A single tryptophan sits on a strand of the small ribosomal subunit protein uS11 from Holosporaceae, within a site that runs from a largely nonpolar sheet to a patch of asparagine and lysine side chains. That site was the target of a helical minibinder of 63 residues. Nothing here was measured: every structure and every outcome is a prediction.

Target sequence: MSKKKRVGVKKKSVHKSGKVYIKATSNNTIMTLVSNETKQVIAWCSPGVVNIKGSRKSTPYAAQTAANKLSEKMHEFGMVEVDIVLVGLGSGRDSAMKAIQGNGFRINSVEDRTSFPHNGCKLPRRPRV

Starting binder: GAQERALRRMLALIFQMDDEEDQEDDFRMHIEQFRIIGFEEAYLEKARERFRAYMEEWRRRNQ

Computed backbone of the complex, before any changes:
């Protein structure tokens, strides 16, 4: 019994359905878990939480590692179904999504809420026409 | 409420980091994520004020 009962820490609610918001920029990828049952943020993870720092936070490996860590927390909540919301086009976006899928959750939906730039391409020079 | 507690938890974890650039980067991304999720702007602004005040003090103590 290494961890005898502590102060009242039993409020681990069961959340069977949740939504994972994956935000990926060119420098970092973070994930935020919202319970569909309470509509509240119940967990989050980022490369920093798994001790990946600096420029390595932008790597697909960092995103995968953070997603695996979040998946552990999701399992602790008893989560079975997830919706995925994608924000941004950073390099860790796909890796994080694939890692969550590989952890055995039933994916109900994937929504892309990436904001689009107003001007699309930016050319410092004049276009050719 | 629940939004304030989530923001305070986020700040507490960021404040445990030991690199200013990582703290700023994670804070900016999480604030935007919470805005996308639907957090009220008043709570987001309070979190920004707390982050700035803490980082000013942190930098002064770590120089």
């Amino acid at each position: 019994m290494s961890k005898k009962k502590r102060v009242g820490v039993k409020k681990k609610s069961v959340h069977k359905s949740g939504k994972v918001y994956i935000k990926a920029t060119s420098n970092n990828t973070i994930m935020t878990l919202v319970s569909n049952e309470t509509k509240q943020v119940i967990a989050w993870c980022s490369p920093g939480v798994v001790n990946i720092k600096g420029s390595r936070k932008s790597t697909p490996y960092a995103a995968q590692t953070a997603a695996n860590k979040l998946s552990e927390k999701m399992h602790e909540f008893g989560m079975v179904e997830v919706d995925i919301v994608l924000v941004g086009l950073g390099s860790g976006r796909d890796s994080a999504m694939k890692a969550i899928q590989g952890n055995g959750f039933r994916i109900n939906s994937v929504e892309d809420r990436t904001s689009f730039p107003h001007n699309g391409c930016k050319l410092p020079r004049r276009p050719r026409v | 409420g629940a939004q304030e507690r989530a923001l305070r938890r986020m700040l507490a974890l960021i404040f445990q980091m030991d690199d200013e650039e990582d703290q700023e980067d994670d804070f900016r991304m999480h604030i935007e994520q919470f805005r996308i999720i639907g957090f009220e702007e008043a709570y987001l602004e309070k979190a920004r004020e707390r982050f700035r005040a803490y980082m000013e003090e942190w930098r002064r103590r770590n120089q």

The binder's second helix made most of the initial contacts, with its first helix alongside. Each variant was built on the running best and compared with it, and edits were carried forward only when a variant took its place. Edited residues always belong to the binder.

Grafting Asp26→Leu, Met29→Leu and Gln33→Ser onto the starting design greatly loosened its predicted grip. Asp26 had hydrogen-bonded to target Asn28 and Ser46 and formed a salt bridge with Lys57, none of which a leucine side chain can do. Met29 had lain across the sheet, and Gln33 had bonded to the backbone of target Tyr21. With all three changed along the second helix, no reliable pose emerged.

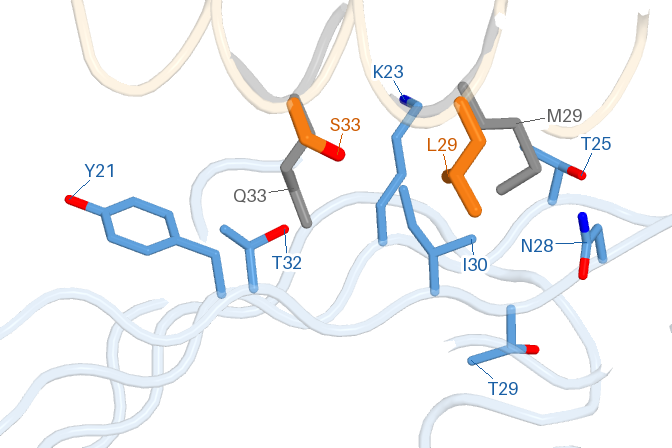
Met29→Leu and Gln33→Ser laid onto the earlier pose near target Tyr21, Lys23 and Ile30, with old side chains gray, new ones orange and target residues blue. Here and below, any dashes link polar atoms that lie close in one sampled model; the text counts only contacts that most of the models share.

With His30→Val, predicted binding went up, and this variant became the running best. Valine touched the same target residues as histidine, Ile30 and Trp44, while the first helix gained contacts with target Val41, Trp44 and Val49. A compact nonpolar side chain may have let both helices settle closer.

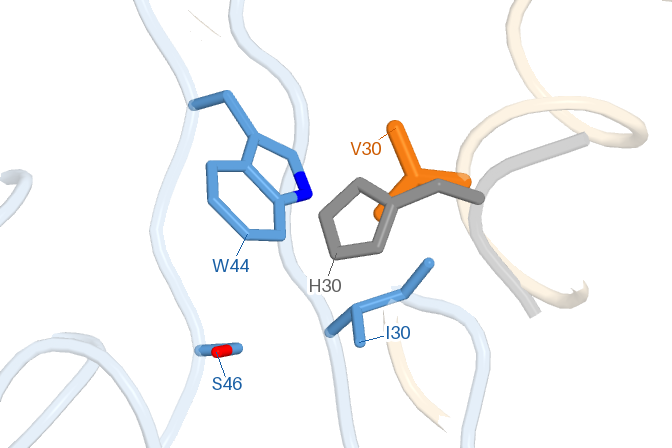
His30→Val beside target Ile30, Trp44 and Ser46.

The paired substitutions Gln33→Met and Phe34→Gln were about neutral for predicted affinity and were not kept. Methionine rested on target Tyr21 and Lys23 but gave up a hydrogen bond to Thr32. Gln34 only grazed that threonine, against which the phenylalanine had packed. Either both edits were mild or their effects offset each other.

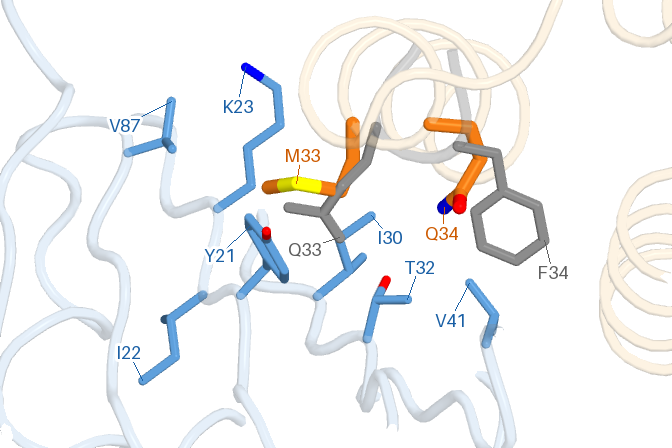
Gln33→Met and Phe34→Gln near target Tyr21, Lys23, Thr32 and Val41.

The variant carrying Ala6→Leu, Asp26→Asn and Phe39→Arg fell far short of the running best in the calculation. Ala6 in the first helix and Phe39 in a loop had both touched target Val41; one grew bulkier and the other became charged. Asparagine, meanwhile, lacks the charge that paired Asp26 with target Lys57. The complex could not be modeled with confidence, and any of these edits might have been responsible.

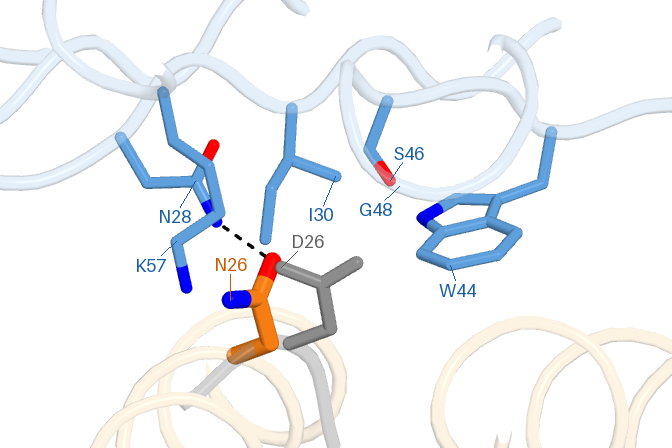
Asp26→Asn near target Asn28, Ser46 and Lys57.

In the presence of Leu13→Met, predicted binding appeared essentially unaffected, and leucine stayed. Both side chains reached from the first helix to target Trp44 and Val49, suggesting that this nonpolar patch accepts some variation in shape.

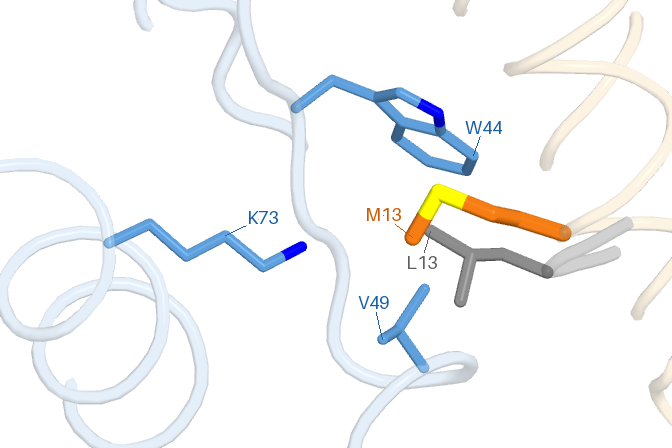
Leu13→Met against target Trp44 and Val49.

When Asp25→Glu, Ile36→Glu and Tyr43→Ser were modeled, the complex was stabilized, and all three were carried forward. Glu25 kept the salt bridge to target Lys57 and packed against Asn28 where aspartate had hydrogen-bonded. Ile36 had scarcely reached the target, whereas Glu36 paired with its Lys23. Position 43, in the third helix, made no lasting contact in either form. The new charge pair is a plausible source of the gain, though it was not tested alone.

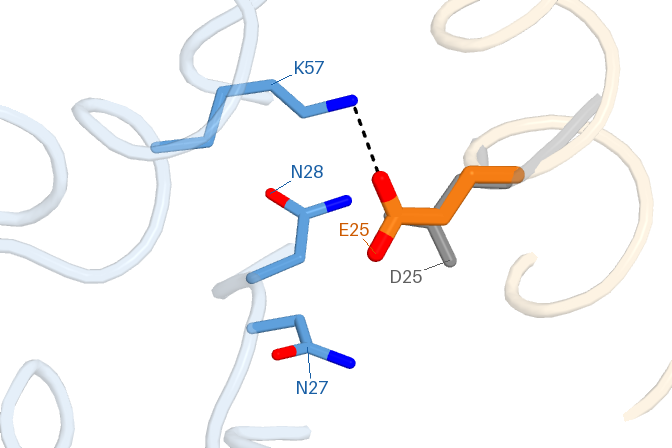
Asp25→Glu near target Asn27, Asn28 and Lys57.

Adding Leu13→Ala and Glu25→Gln to the running best weakened its predicted hold. Alanine still touched target Trp44 but no longer reached Val49. Glutamine hydrogen-bonded to target Lys57 and the backbone of Asn27, at the expense of the salt bridge. The new bonds apparently did not make up for the lost packing, the lost charge, or both.

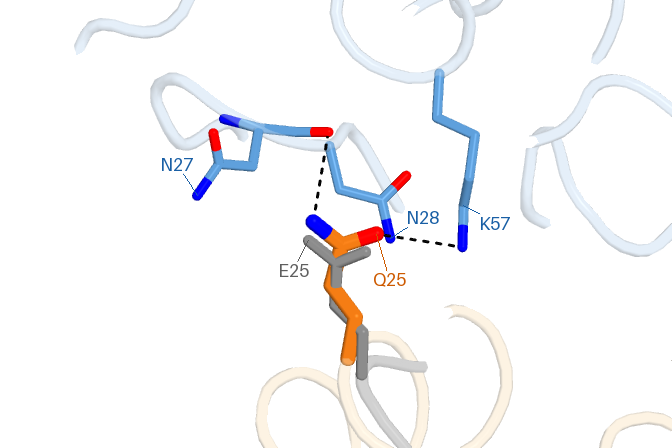
Glu25→Gln near target Asn27, Asn28 and Lys57.

With Ile14→Lys and Val30→Ala, predicted binding dropped steeply. Ile14 had leaned on target Trp44 from the first helix, but lysine hardly met the ring. Ala30 stayed on Trp44 and lost target Ile30, and binder Asp22 lost its bond to the backbone of target Gly54. Thinning the nonpolar cover around the tryptophan was the likely cost.

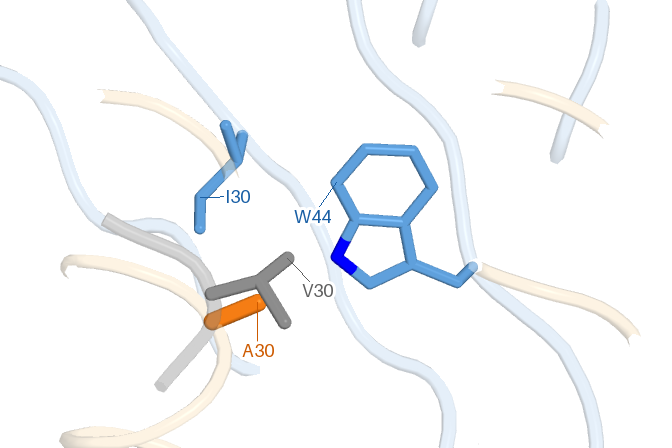
Val30→Ala beside target Ile30 and Trp44.

The Gln33→Ile substitution reduced predicted affinity. Glutamine had hydrogen-bonded to both Thr32 and the Tyr21 backbone of the target. Isoleucine packed against target Tyr21, Lys23 and Val87 but could make neither bond, and binder Val30 slipped off target Ile30.

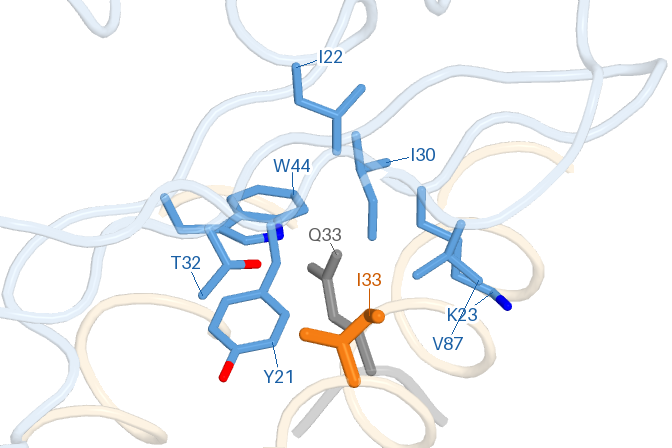
Gln33→Ile among target Tyr21, Lys23, Thr32 and Val87.

The Gln33→Leu variant also underperformed the running best in the calculation. Leucine preserved the packing on target Tyr21, Lys23 and Ile30, which points to the missing hydrogen bonds as the cost. Methionine had been tolerated here earlier, but it is more flexible and came with a second edit.

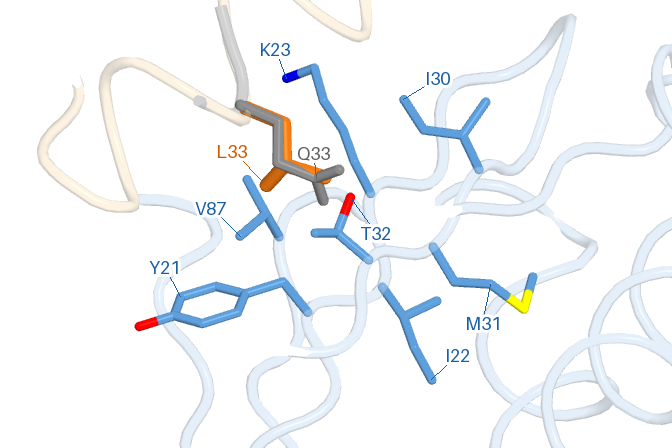
Gln33→Leu among target Tyr21, Lys23, Ile30 and Thr32.

In the presence of Ile14→Leu, Glu36→Arg and Phe39→Met, predicted binding appeared greatly diminished, and no dependable pose was found. Arginine put a positive charge where glutamate had paired with target Lys23, so repulsion is a reasonable suspicion. The other edits, however, reshaped side chains that had touched target Trp44 and Val41.

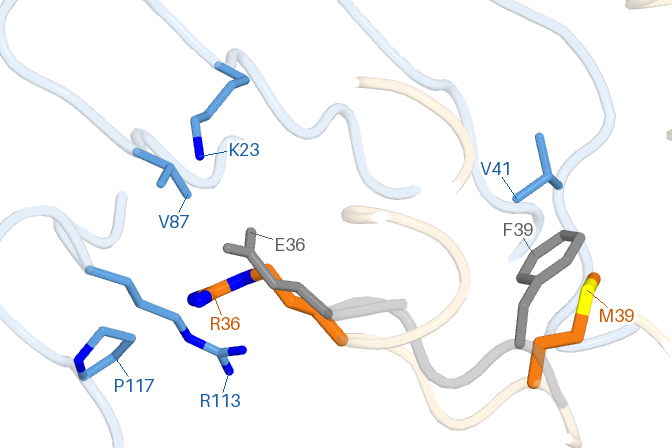
Glu36→Arg and Phe39→Met near target Lys23, Val41 and Arg113.

When Leu13→Val, Glu32→Gln and Gln33→His were modeled, the complex was strongly destabilized. The edits shortened a side chain on target Trp44 and Val49, neutralized a partner of Lys23, and put a ring in place of the amide that bonded to Tyr21 and Thr32. The binder's placement became too uncertain to show which mattered.

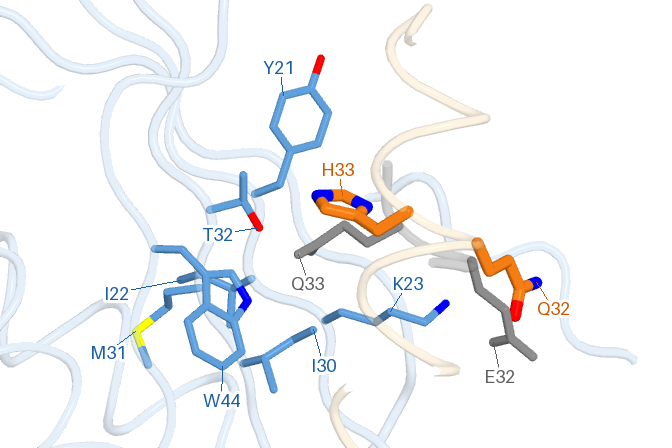
Glu32→Gln and Gln33→His near target Tyr21, Lys23 and Thr32.

Grafting Glu25→Asp and Ile37→Tyr onto the running best sharply loosened its predicted grip. Asp25 recovered its original bonds to target Asn28 and Lys57. At the end of the second helix, Tyr37 left target Thr32 and stretched to Val41 and the backbone of Lys39. The ring may have been too bulky for the isoleucine's seat, but the contacts do not explain so large a loss.

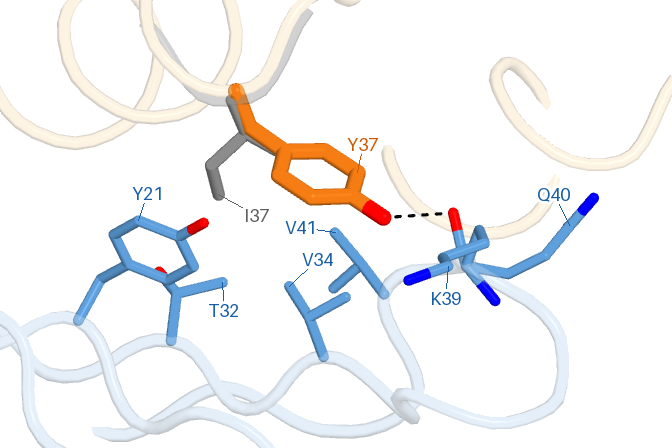
Ile37→Tyr among target Tyr21, Thr32, Lys39 and Val41.

With Asp26→Tyr, Val30→Met and Ile37→Arg, predicted binding fell a long way, leaving no trustworthy pose. All three side chains grew along the face of the helix that met the target. Crowding was possible, as were penalties for removing the carboxylate from target Lys57 and bringing a charge to the nonpolar patch beside Tyr21.

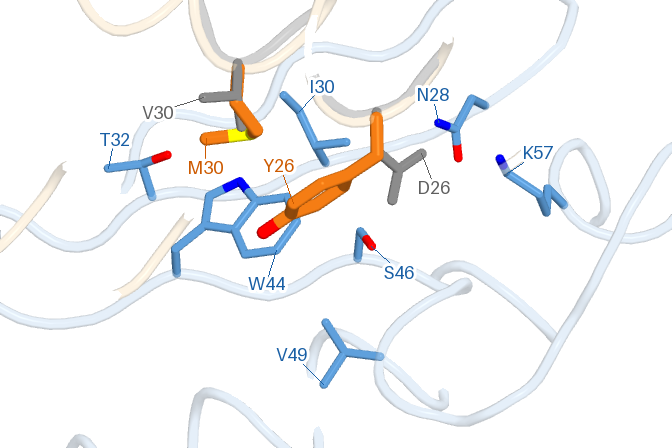
Asp26→Tyr and Val30→Met laid onto the earlier pose near target Asn28, Ile30, Trp44 and Lys57.

The Asp22→Trp substitution greatly reduced predicted affinity on its own. Near the start of the second helix, aspartate had paired with target Lys57 and bonded to the backbone of Gly54. A large, uncharged indole is a poor substitute in such a polar spot, which probably explains why the binder found no convincing position.

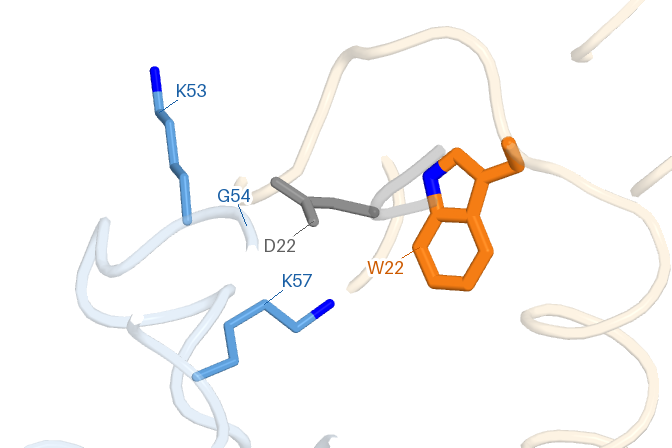
Asp22→Trp laid onto the earlier pose near target Lys53, Gly54 and Lys57.

The combination of Asp22→Glu, Met29→Phe and Gln33→Val ranked far below the running best in the calculation, and the pose shifted. Glu22 met target Asn27 in place of Gly54 and Lys57. Phe29 moved from target Asn28 and Ile30 toward Tyr21 and Val87, Val33 made no hydrogen bonds, and the first helix lost its contacts with target Gln40 and Val41. Keeping the charge at position 22 was not enough to preserve the arrangement in this company.

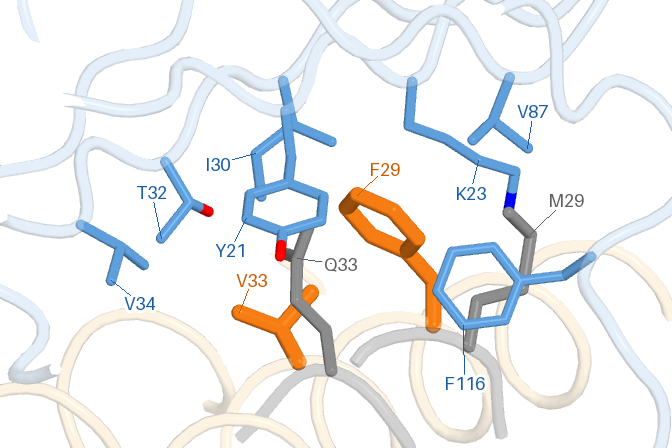
Met29→Phe and Gln33→Val, with the old binder laid onto the new pose, near target Tyr21, Lys23 and Val87.

In the presence of Asp18→Glu and Phe34→Tyr, predicted binding appeared enhanced, and the pair entered the running best. In the loop between the first two helices, Glu18 kept the salt bridge to target Lys53 and added packing against it. Tyr34 stayed on target Thr32 but left Val41. The longer acid may have helped, although the two effects could not be separated.

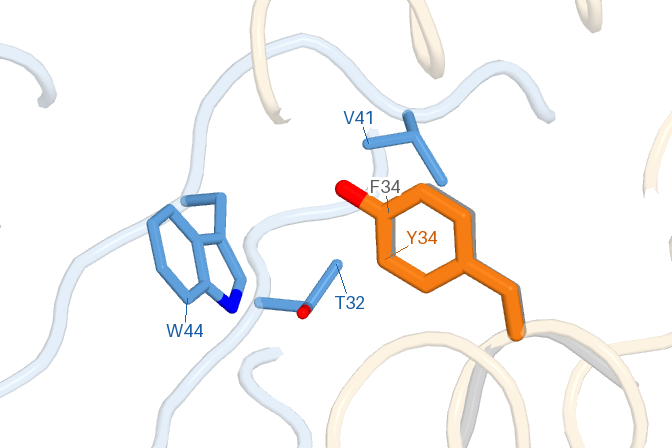
Phe34→Tyr near target Thr32, Val41 and Trp44.

When Met17→Ile, Glu32→Ala and Tyr34→Ala were modeled, the complex was destabilized. Ile17 touched target Gly48 from the loop as methionine had, and position 32 only brushed target Lys23 before and after. Ala34 lost contact with the target, while binder Glu18 and Val30 each shed some packing. The gap over target Thr32 may have contributed.

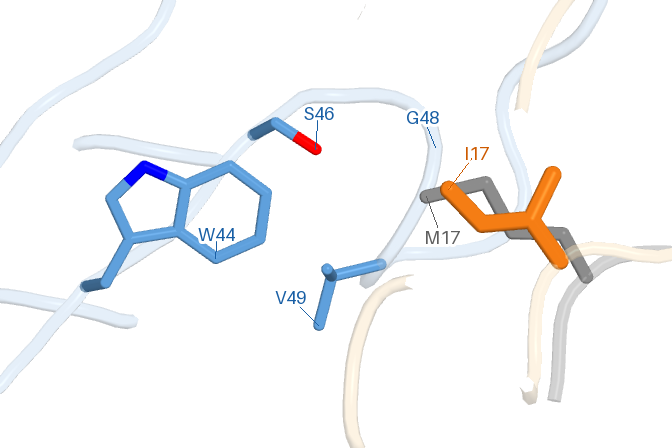
Met17→Ile near target Trp44, Gly48 and Val49.

Grafting Tyr34→Gln onto the running best improved its predicted grip, and the edit was kept. Glutamine hydrogen-bonded to target Thr32, where tyrosine had only packed. Binder Met10 gained target Val41, though Val30 and Ile37 each lost some packing. The new bond probably helped; in the earlier, neutral variant with Met33, Gln34 had not formed it.

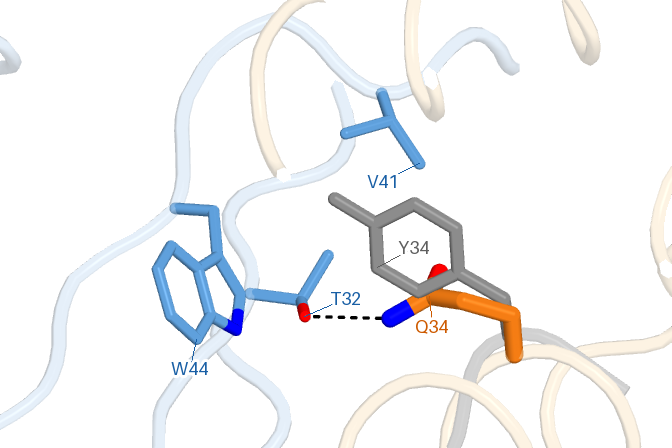
Tyr34→Gln near target Thr32, Val41 and Trp44.

This last variant was the best overall, with a confidently modeled interface and predicted binding far better than at the start. It carried Asp18→Glu, Asp25→Glu, His30→Val, Phe34→Gln, Ile36→Glu and Tyr43→Ser.

Final binder: GAQERALRRMLALIFQMEDEEDQEEDFRMVIEQQREIGFEEASLEKARERFRAYMEEWRRRNQ

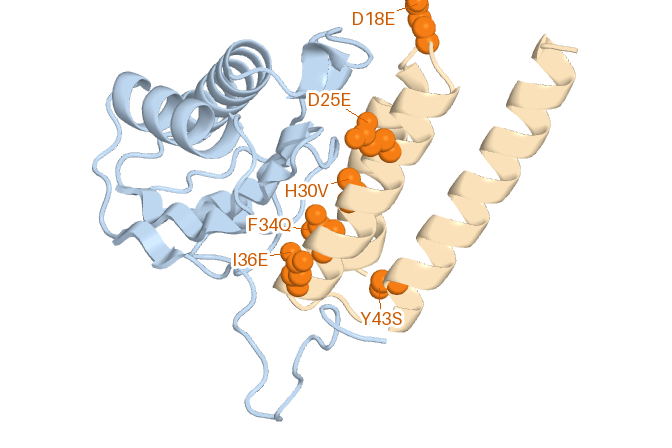
The final complex, with the target pale blue, the binder pale orange and the side chains that differ from the start as orange spheres.

For this target, the predictions favor a nonpolar center bordered by acids. Around target Trp44, they favor medium-sized hydrophobic side chains: leucine or methionine at binder position 13, isoleucine at 14 and valine at 30. Met29 and Ile37 cover the sheet, Phe39 rests on target Val41, and glutamines at 33 and 34 supply hydrogen bonds to target Thr32 and, from 33, to the Tyr21 backbone. The target's lysines are best met by carboxylates: Glu18 for Lys53, Glu36 for Lys23, and Asp22, Glu25 and Asp26 for Lys57.

The clearest things to avoid, each tested alone, are a bulky aromatic at 22 and a branched hydrophobic residue at 33. On the weaker evidence of combined edits, the predictions also disfavor removing the acid at 26, placing positive charge at 14, 36, 37 or 39, enlarging 37, and trimming 13, 30 or 34 to alanine.